Reshaping a nanobody interface against a DUF1508 protein

The starting design is a 119-residue nanobody modelled against a DUF1508 domain-containing protein from Streptomycetaceae.

Target sequence: MTSKRKHWRDDLGSPATIALFRTPDRWRYALYFSEPRGAADGYLARPGAEGEPGEAQTAAHAKAEEIAGQSLTISWQASEEPGWWTGAITTGTSEPTPIPAAG

Starting nanobody: QVQLVESGGGLVQPGGSLRLSCAASGSTSGIFLMGWYRQAPGEQRESVASMFNVGTTIYADSVKGRFTISRDNAKNTVALQMNSLKPEDTAVYYCHADKPTYDGIVYYWGQGTQVTVSS

Modelled complex:
Amino acid sequence: MTSKRKHWRDDLGSPATIALFRTPDRWRYALYFSEPRGAADGYLARPGAEGEPGEAQTAAHAKAEEIAGQSLTISWQASEEPGWWTGAITTGTSEPTPIPAAG
Amino acid sequence: QVQLVESGGGLVQPGGSLRLSCAASGSTSGIFLMGWYRQAPGEQRESVASMFNVGTTIYADSVKGRFTISRDNAKNTVALQMNSLKPEDTAVYYCHADKPTYDGIVYYWGQGTQVTVSS
Repeated sequence: MTSKRKHWRDDLGSPATIALFRTPDRWRYALYFSEPRGAADGYLARPGAEGEPGEAQTAAHAKAEEIAGQSLTISWQASEEPGWWTGAITTGTSEPTPIPAAG
Repeated sequence: QVQLVESGGGLVQPGGSLRLSCAASGSTSGIFLMGWYRQAPGEQRESVASMFNVGTTIYADSVKGRFTISRDNAKNTVALQMNSLKPEDTAVYYCHADKPTYDGIVYYWGQGTQVTVSS
């Protein structure tokens, strides 16, 4: 079976959420779709590990749009763990959906 | 090392309700996604409902409006309220959790809990 790449691209649904976090060398992302089995993850080419979170967020946003093949809106939140960010994703002209309270 | 323990499965009549619960223990820092998959006999495992650490949810179309996922990040627990159950909801339900790491995403699974919807 040589279809792994086709599966995650063809049936993943809409982009939903992206994790972004600092590692010792570079920033890493994990882009989740509405079919969560097939997350796409990898390292950003820039900035380096010492880059500002805003630079990393800009790069992650561009990468997510490249992978999803469409314009995205991403609302970033810092996570409790230092160097971690979560982006809530909406697509196109969709009305923002309120994030429910943790619970 | 994350361990997931499910509870709340059982036998229920069509139209009934069940609430599944799952507790994560061990190295729970960095859990990004928690949720539920299910597998009926002879079928592939399918996503049912998932919730990200920021509260964004994903539901399978077949359960929207009937099932509600909730999550307590401080306790690393996730629950699935299942209402208006149908025979086609019969399956083993698995808790899952994802941790993105420097080397990729690590996936954790519970042992599963049986839900049977039968008259």

Residues are numbered sequentially along each chain, without an antibody numbering scheme. The nanobody lies across the target's strands and adjoining loops. In CDR1, F32 rests on target T17, A19, Y32 and T86, L33 meets target Y32 and P36, and S29 hydrogen-bonds to target E81. In CDR2, F52 lies against target T17 and Y32, N53 and V54 meet target T86, and I58 touches target S34. In CDR3, D98 hydrogen-bonds to target Y32, P100 covers target F21, A30 and W84, and T101 and Y102 make backbone hydrogen bonds to target R28 and Y43, respectively.

Each round mutates the current lead, initially this design, and is judged against it. All structures and binding outcomes here are computational predictions, and none has been measured.

Round 1 introduces Y102G in CDR3, and predicted affinity is essentially unchanged. Glycine gives up the tyrosine's packing against target F21, T23 and P24 but keeps the backbone hydrogen bond to target Y43. The ring therefore seems to contribute little here. The starting design remains the lead.

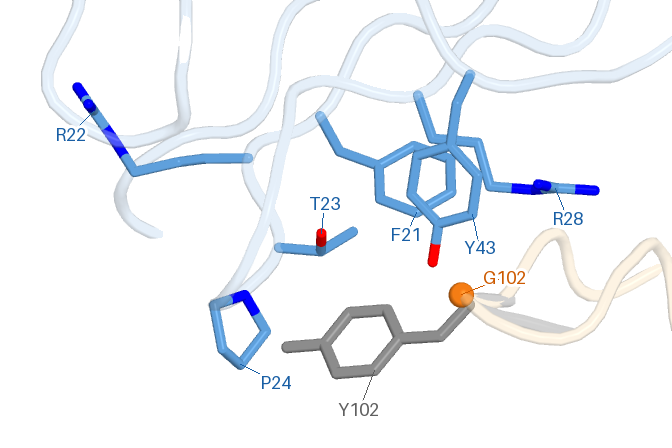
Y102G near target F21, T23, P24 and Y43, with the old side chain in gray, the new one in orange and target residues in blue. The close-ups each come from a single predicted structure, whose polar contacts are dashed; the discussion ignores those that don't recur across predictions.

Round 2 makes T56N in CDR2, with a positive predicted effect. Threonine only grazes target T17, whereas asparagine forms a hydrogen bond with it. The amide's slightly longer reach probably turns a marginal contact into a useful one. This variant becomes the current lead.

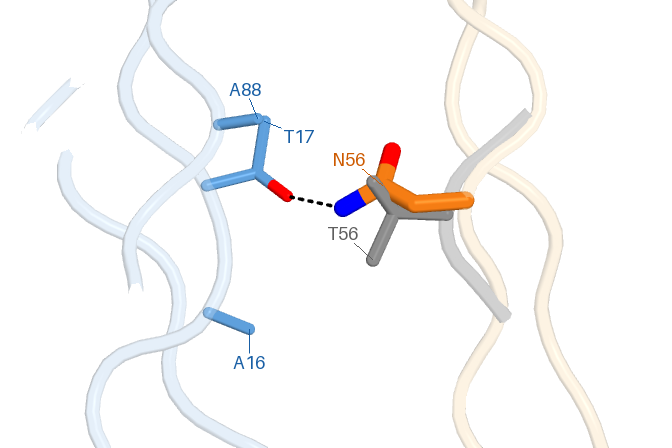
T56N beside target A16, T17 and A88.

In round 3, F52I+Y102D sharply decreases predicted affinity. Isoleucine keeps contact with target T17 and picks up T86, but leaves target A16 and Y32, and the binder's N56 loses its hydrogen bond. Aspartate retains the backbone bond to target Y43 but packs only against target T23. Since the ring at 102 was dispensable, suspicion falls on losing the ring at 52, although the new charge could also be costly. Neither mutation is kept.

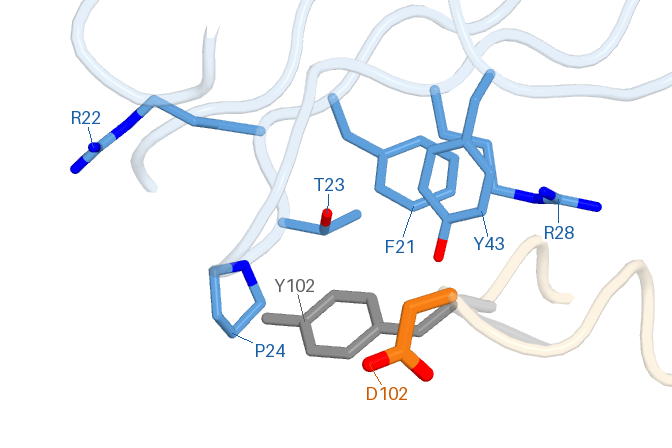
Y102D among target F21, T23, P24, R28 and Y43.

Round 4 combines N56I+I58L+P100L, and predicted affinity increases. I56 trades the hydrogen bond to target T17 for packing on target A88. L58 stays on target S34 while exchanging A16 for P36. L100 covers the same target F21, A30 and W84 as proline, though the binder's I105 withdraws from target A30 and Y32. A flexible hydrocarbon side chain may fill this aromatic patch better, but no single mutation can be credited. All three enter the current lead.

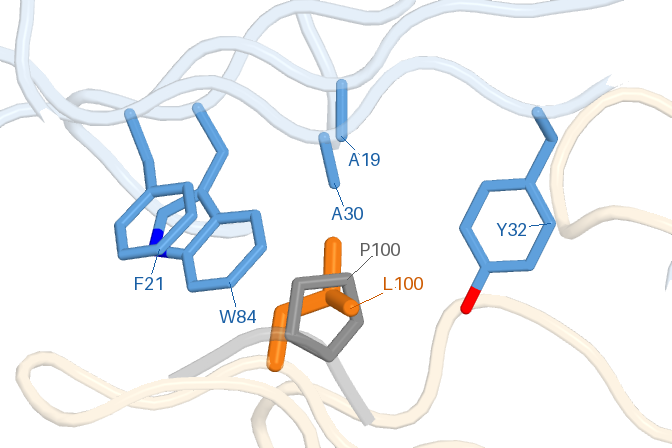
P100L against target A19, F21, A30, Y32 and W84.

For S50N+L100G+Y102L, in round 5, the predicted effect is strongly negative. The variant cannot be placed reliably on the target, so its new contacts are unknown. In the lead, binder S50 merely brushes target P36, while L100 and Y102 both lie on target F21. Stripping away the leucine at 100 is a plausible cause, though this combination cannot establish it. The lead stays as it is.

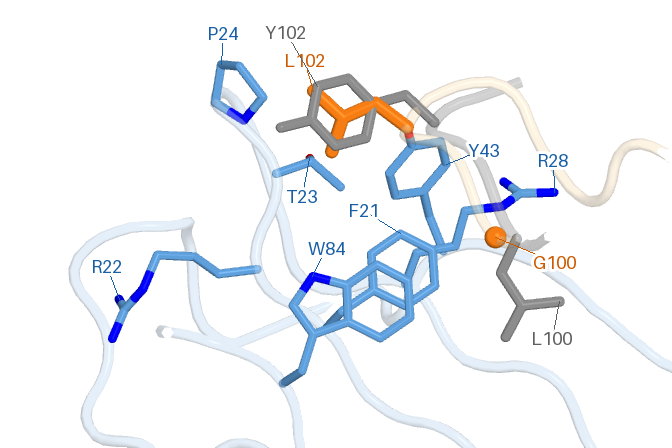
Y102L and L100G near target F21, Y43 and W84, with the variant laid onto the earlier design's pose.

Round 6 tests F52Y alone, and predicted affinity decreases. The ring still lies on target T17 and Y32, but its added hydroxyl finds no hydrogen bond across the interface. Elsewhere, binder L58 leaves target P36, binder D61 approaches the like-charged target E35, and binder K75 gains a salt bridge with target E80. An unpartnered hydroxyl or these small rearrangements could explain the cost. Phenylalanine is retained.

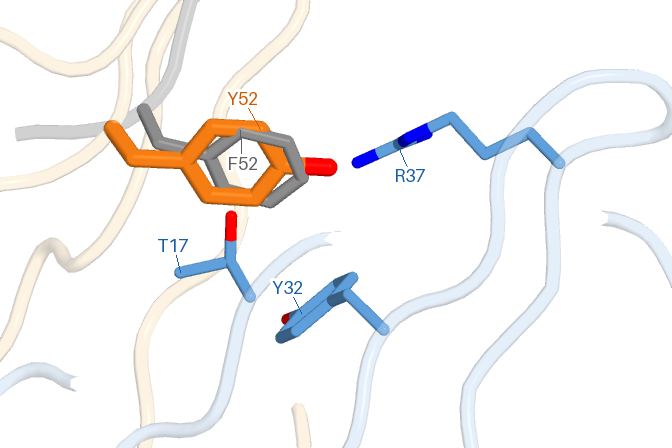
F52Y with target T17, Y32 and R37.

V54T, in round 7, leaves predicted affinity about level. Threonine resembles valine in shape and stays on target T86, though it loses target Q77. The binder's N53 also loses its hydrogen bond to target T86, while I105 regains target Y32. Position 54 appears to tolerate some polarity, but the mutation is not adopted.

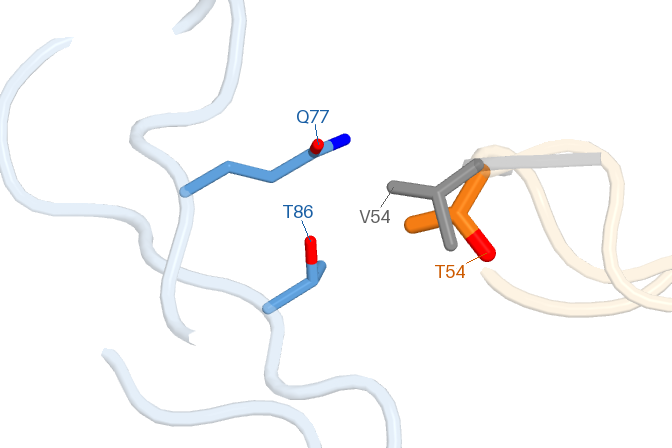
V54T next to target Q77 and T86.

Round 8 pairs F32R+F52M, and the predicted effect is severely negative. Arginine abandons the phenylalanine's seat on target T17, A19, Y32 and T86 for a salt bridge with target E81 and contact with target W84. Methionine holds target Y32 but loses T17. The nanobody shifts, and its N53 no longer hydrogen-bonds to target T86. A salt bridge seems a poor substitute for flat rings lying on the strands, and the pair is discarded.

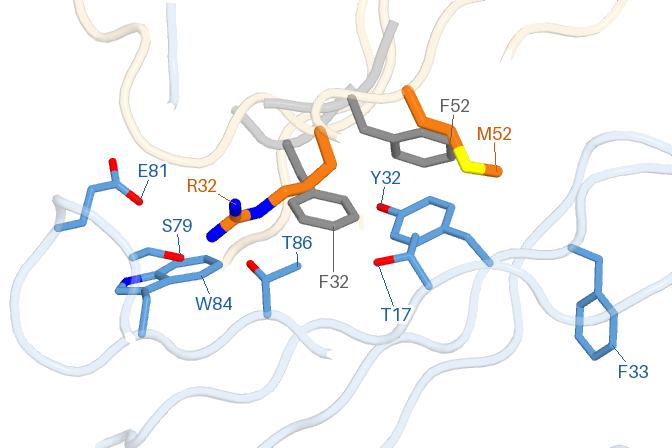
F32R and F52M with target T17, Y32, E81, W84 and T86.

With L33I+V54T+L100P in round 9, predicted affinity decreases steeply. I33 still meets target Y32, and T54 touches target S79 and T86. Proline keeps target F21 and W84 but cedes target A30 to the binder's I105. Binder F32 also loses target T17, and L58 loses target P36. V54T was neutral alone, which points toward position 33, position 100 or their combination, although these modest contact changes do not fully explain so large a drop. The lead is unchanged.

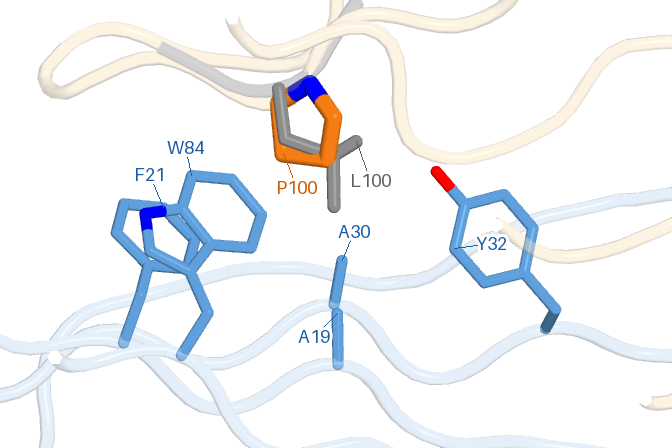
L100P beside target F21, A30, Y32 and W84.

Round 10 brings L33I+F52Y+L58R and a negative predicted effect. I33 adds target R37 to its contact with target Y32, and Y52 keeps the phenylalanine's partners. R58 gives up the leucine's packing on target S34 and P36, only skimming target A16 and S34. Binder Y37 gains a hydrogen bond and D98 a salt bridge, both to target R37, yet these do not compensate. Because F52Y was unfavorable by itself, the other mutations cannot be judged separately. None is carried forward.

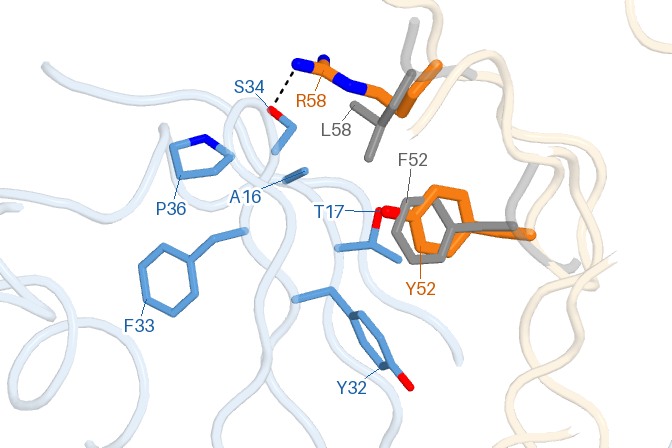
F52Y and L58R near target A16, T17, Y32, S34 and P36.

Round 11 alters CDR1 with S29Y+F32L+L33W, and predicted affinity decreases greatly. Y29 packs against target E81 and W84 and hydrogen-bonds to the latter, while W33 reaches target T17 and R37 as well as Y32. L32, however, leaves target T17, A19 and T86, touching only target Y32 and W84. The nanobody moves, and its N53 and V54 lose their hold on target T86. The redistributed bulk probably unseats the loop, so many new contacts make a poorer interface. The variant is set aside.

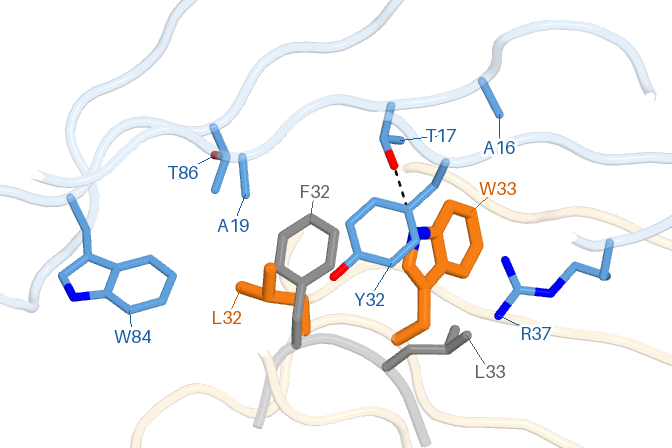
F32L and L33W among target T17, A19, Y32, R37, W84 and T86.

In round 12, D103G has a neutral predicted effect. Aspartate and glycine alike make only glancing contact with target R28. The acid forms no salt bridge with that arginine, so there is presumably little to lose by removing it. The lead keeps D103.

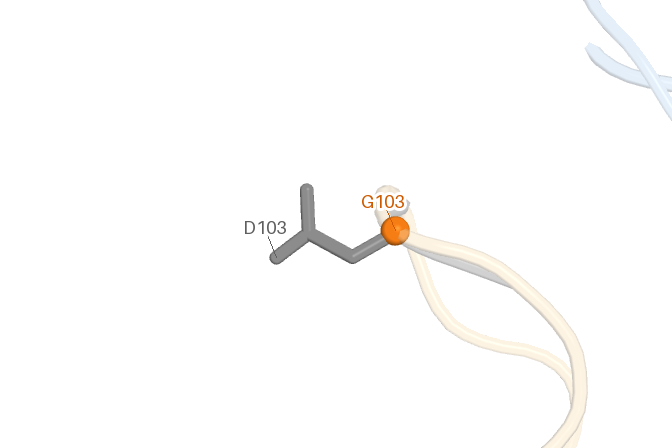
D103G, with no target residue close enough to be drawn.

Round 13 tries I56L, and predicted affinity hardly moves. The packing shifts from target A88 to target A16 and T17. These equally sized hydrocarbon side chains seem to find comparable surfaces on neighboring strands. Isoleucine stays.

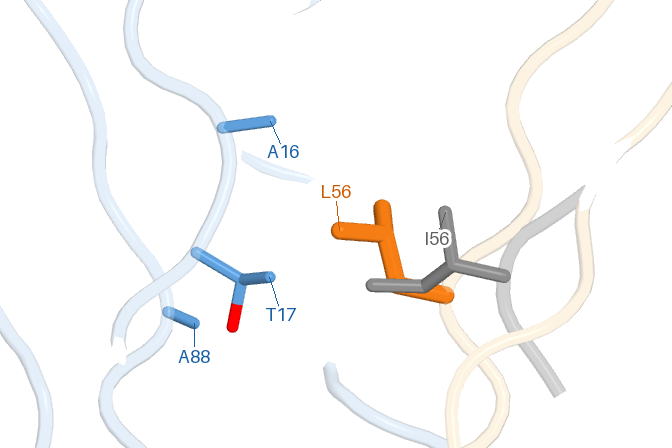
I56L with target A16, T17 and A88.

S29N follows in round 14, with no appreciable change in predicted affinity. Serine's hydrogen bond to target E81 disappears, and asparagine finds no lasting partner. A bond to a loop glutamate may be worth little when water can take its place. The lead retains serine.

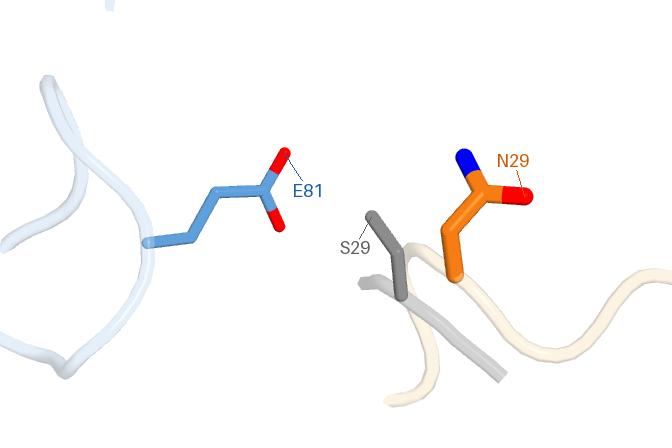
S29N near target E81.

In round 15, V54T+L100G has a large negative predicted effect. Glycine scarcely reaches target F21 and W84 and loses target A30. The pose changes, with binder F32 sliding off target T17 and T86 toward W84, and a new hydrogen bond from T54 to target T86 does not rescue it. Since V54T alone was neutral in this same lead, L100G is the likely cause, in keeping with round 5. The side chain at 100 appears to anchor the nanobody, and the lead keeps it.

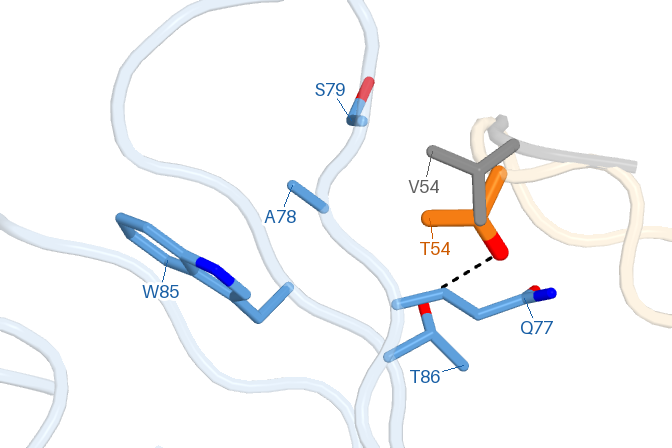
V54T near target Q77, S79 and T86, with the old binder laid onto the new pose.

Round 16 introduces F32Y+V54E, and the predicted effect is positive. The binder's new Y32 preserves the ring's packing on target T17, A19, Y32 and T86, and adds hydrogen bonds to target T17 and the backbone of target I18. E54 touches target Q77 and T86 as valine did, while binder N53 exchanges its hydrogen bond to target T86 for packing. Unlike the hydroxyl tried at 52, this one has partners. That is an attractive explanation, but the mutations were not tested apart. Both join the current lead.

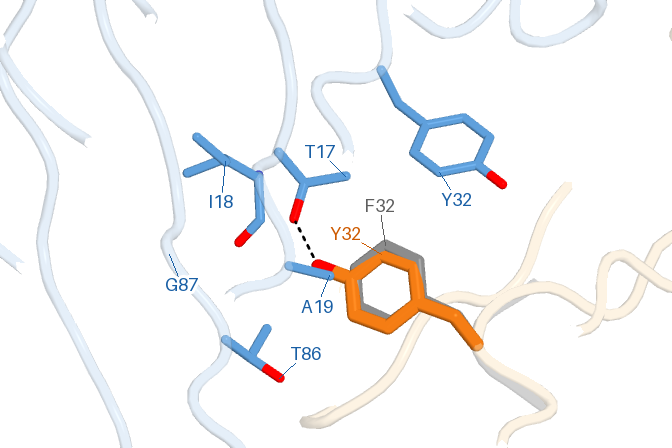
F32Y against target T17, I18, A19, Y32 and T86.

Round 17 applies L58F+T101P+I105P, and predicted affinity decreases drastically. No dependable binding geometry emerges. In the lead, L58 lies on target A16, S34 and P36, T101 makes a backbone hydrogen bond to target R28, and I105 touches target D41. Proline restricts the backbone and lacks an amide hydrogen, so the pair may distort CDR3, although the larger ring at 58 could also interfere. The lead stands.

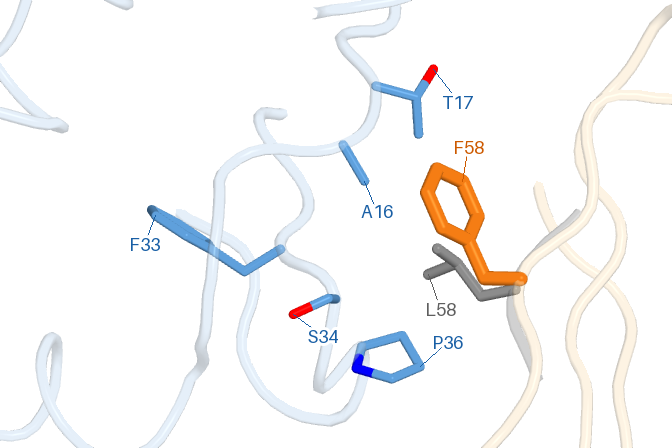
L58F near target A16, S34 and P36, with the variant laid onto the earlier design's pose.

The predicted effect of Y32W+S50N+I56V, in round 18, is negative. Tryptophan lies on target A19, W84 and T86, losing the tyrosine's hydrogen bonds and its packing on target T17 and Y32. The shorter V56 no longer holds target T17 or A88, and binder E54 leaves target Q77. N50 gains contact with target P36, apparently too little to offset the losses around target T17. These mutations are dropped.

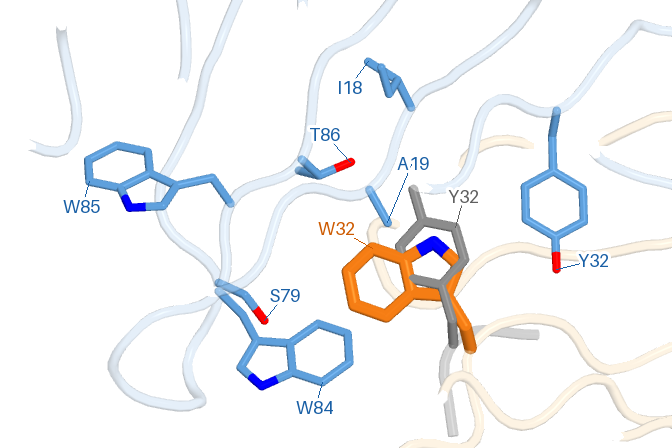
Y32W beside target I18, A19, Y32, W84 and T86.

Round 19 makes L58T, and predicted affinity stays much the same. Threonine keeps target S34 but loses A16 and P36. The binder's S47 also leaves target P36, and its D61 moves near the like-charged target E35. This edge of the interface seems forgiving, and leucine is retained.

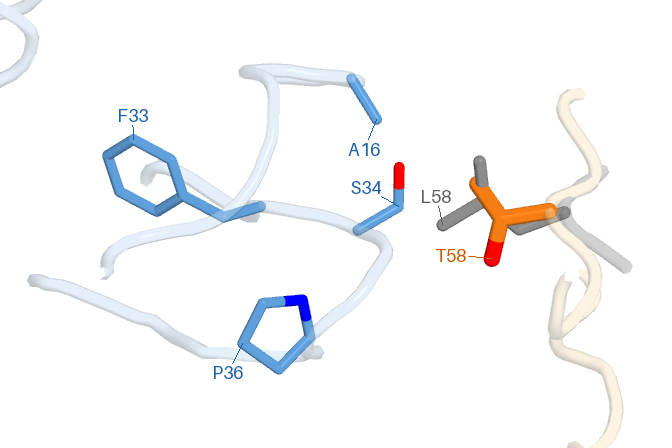
L58T near target A16, S34 and P36.

The best design overall is the round 16 lead, which carries F32Y+V54E+T56I+I58L+P100L relative to the start. Its predicted affinity is far higher than the starting design's, and its interface is modelled with confidence.

Final nanobody: QVQLVESGGGLVQPGGSLRLSCAASGSTSGIYLMGWYRQAPGEQRESVASMFNEGITLYADSVKGRFTISRDNAKNTVALQMNSLKPEDTAVYYCHADKLTYDGIVYYWGQGTQVTVSS

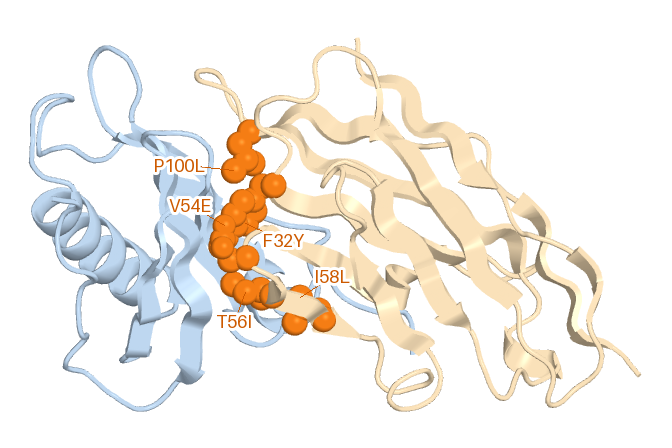
The whole final complex, with the target in pale blue, the binder in pale orange and side chains that differ from the start as orange spheres.

The predictions favor a binder that covers the exposed faces of the target's strands, with positions 32, 52 and 100 appearing to carry the interface. At binder position 32 they favor a six-membered aromatic ring over target T17, A19, Y32 and T86, with tyrosine also able to bond to target T17 and the I18 backbone. At 52 they favor phenylalanine against target T17 and Y32, and at 100 a hydrophobic side chain such as leucine on target F21, A30 and W84. Binder position 56 does well with enough reach to meet target T17 or A88, as asparagine, isoleucine and leucine have. The binder's D98 hydrogen bond to target Y32 and the backbone bonds from 101 and 102 persist in the best design, though their worth was never isolated.

Binder positions 29, 54, 58, 102 and 103 each accept a substitution with little predicted change. The models argue against glycine at 100, tyrosine at 52 and, less directly, removing the rings at 32 and 52, crowding CDR1 or placing prolines at 101 and 105. New salt bridges to the target's loops do not rescue any variant that disturbs the central contacts, so the predictions favor preserving that packing first and adding polar groups where a partner is already within reach.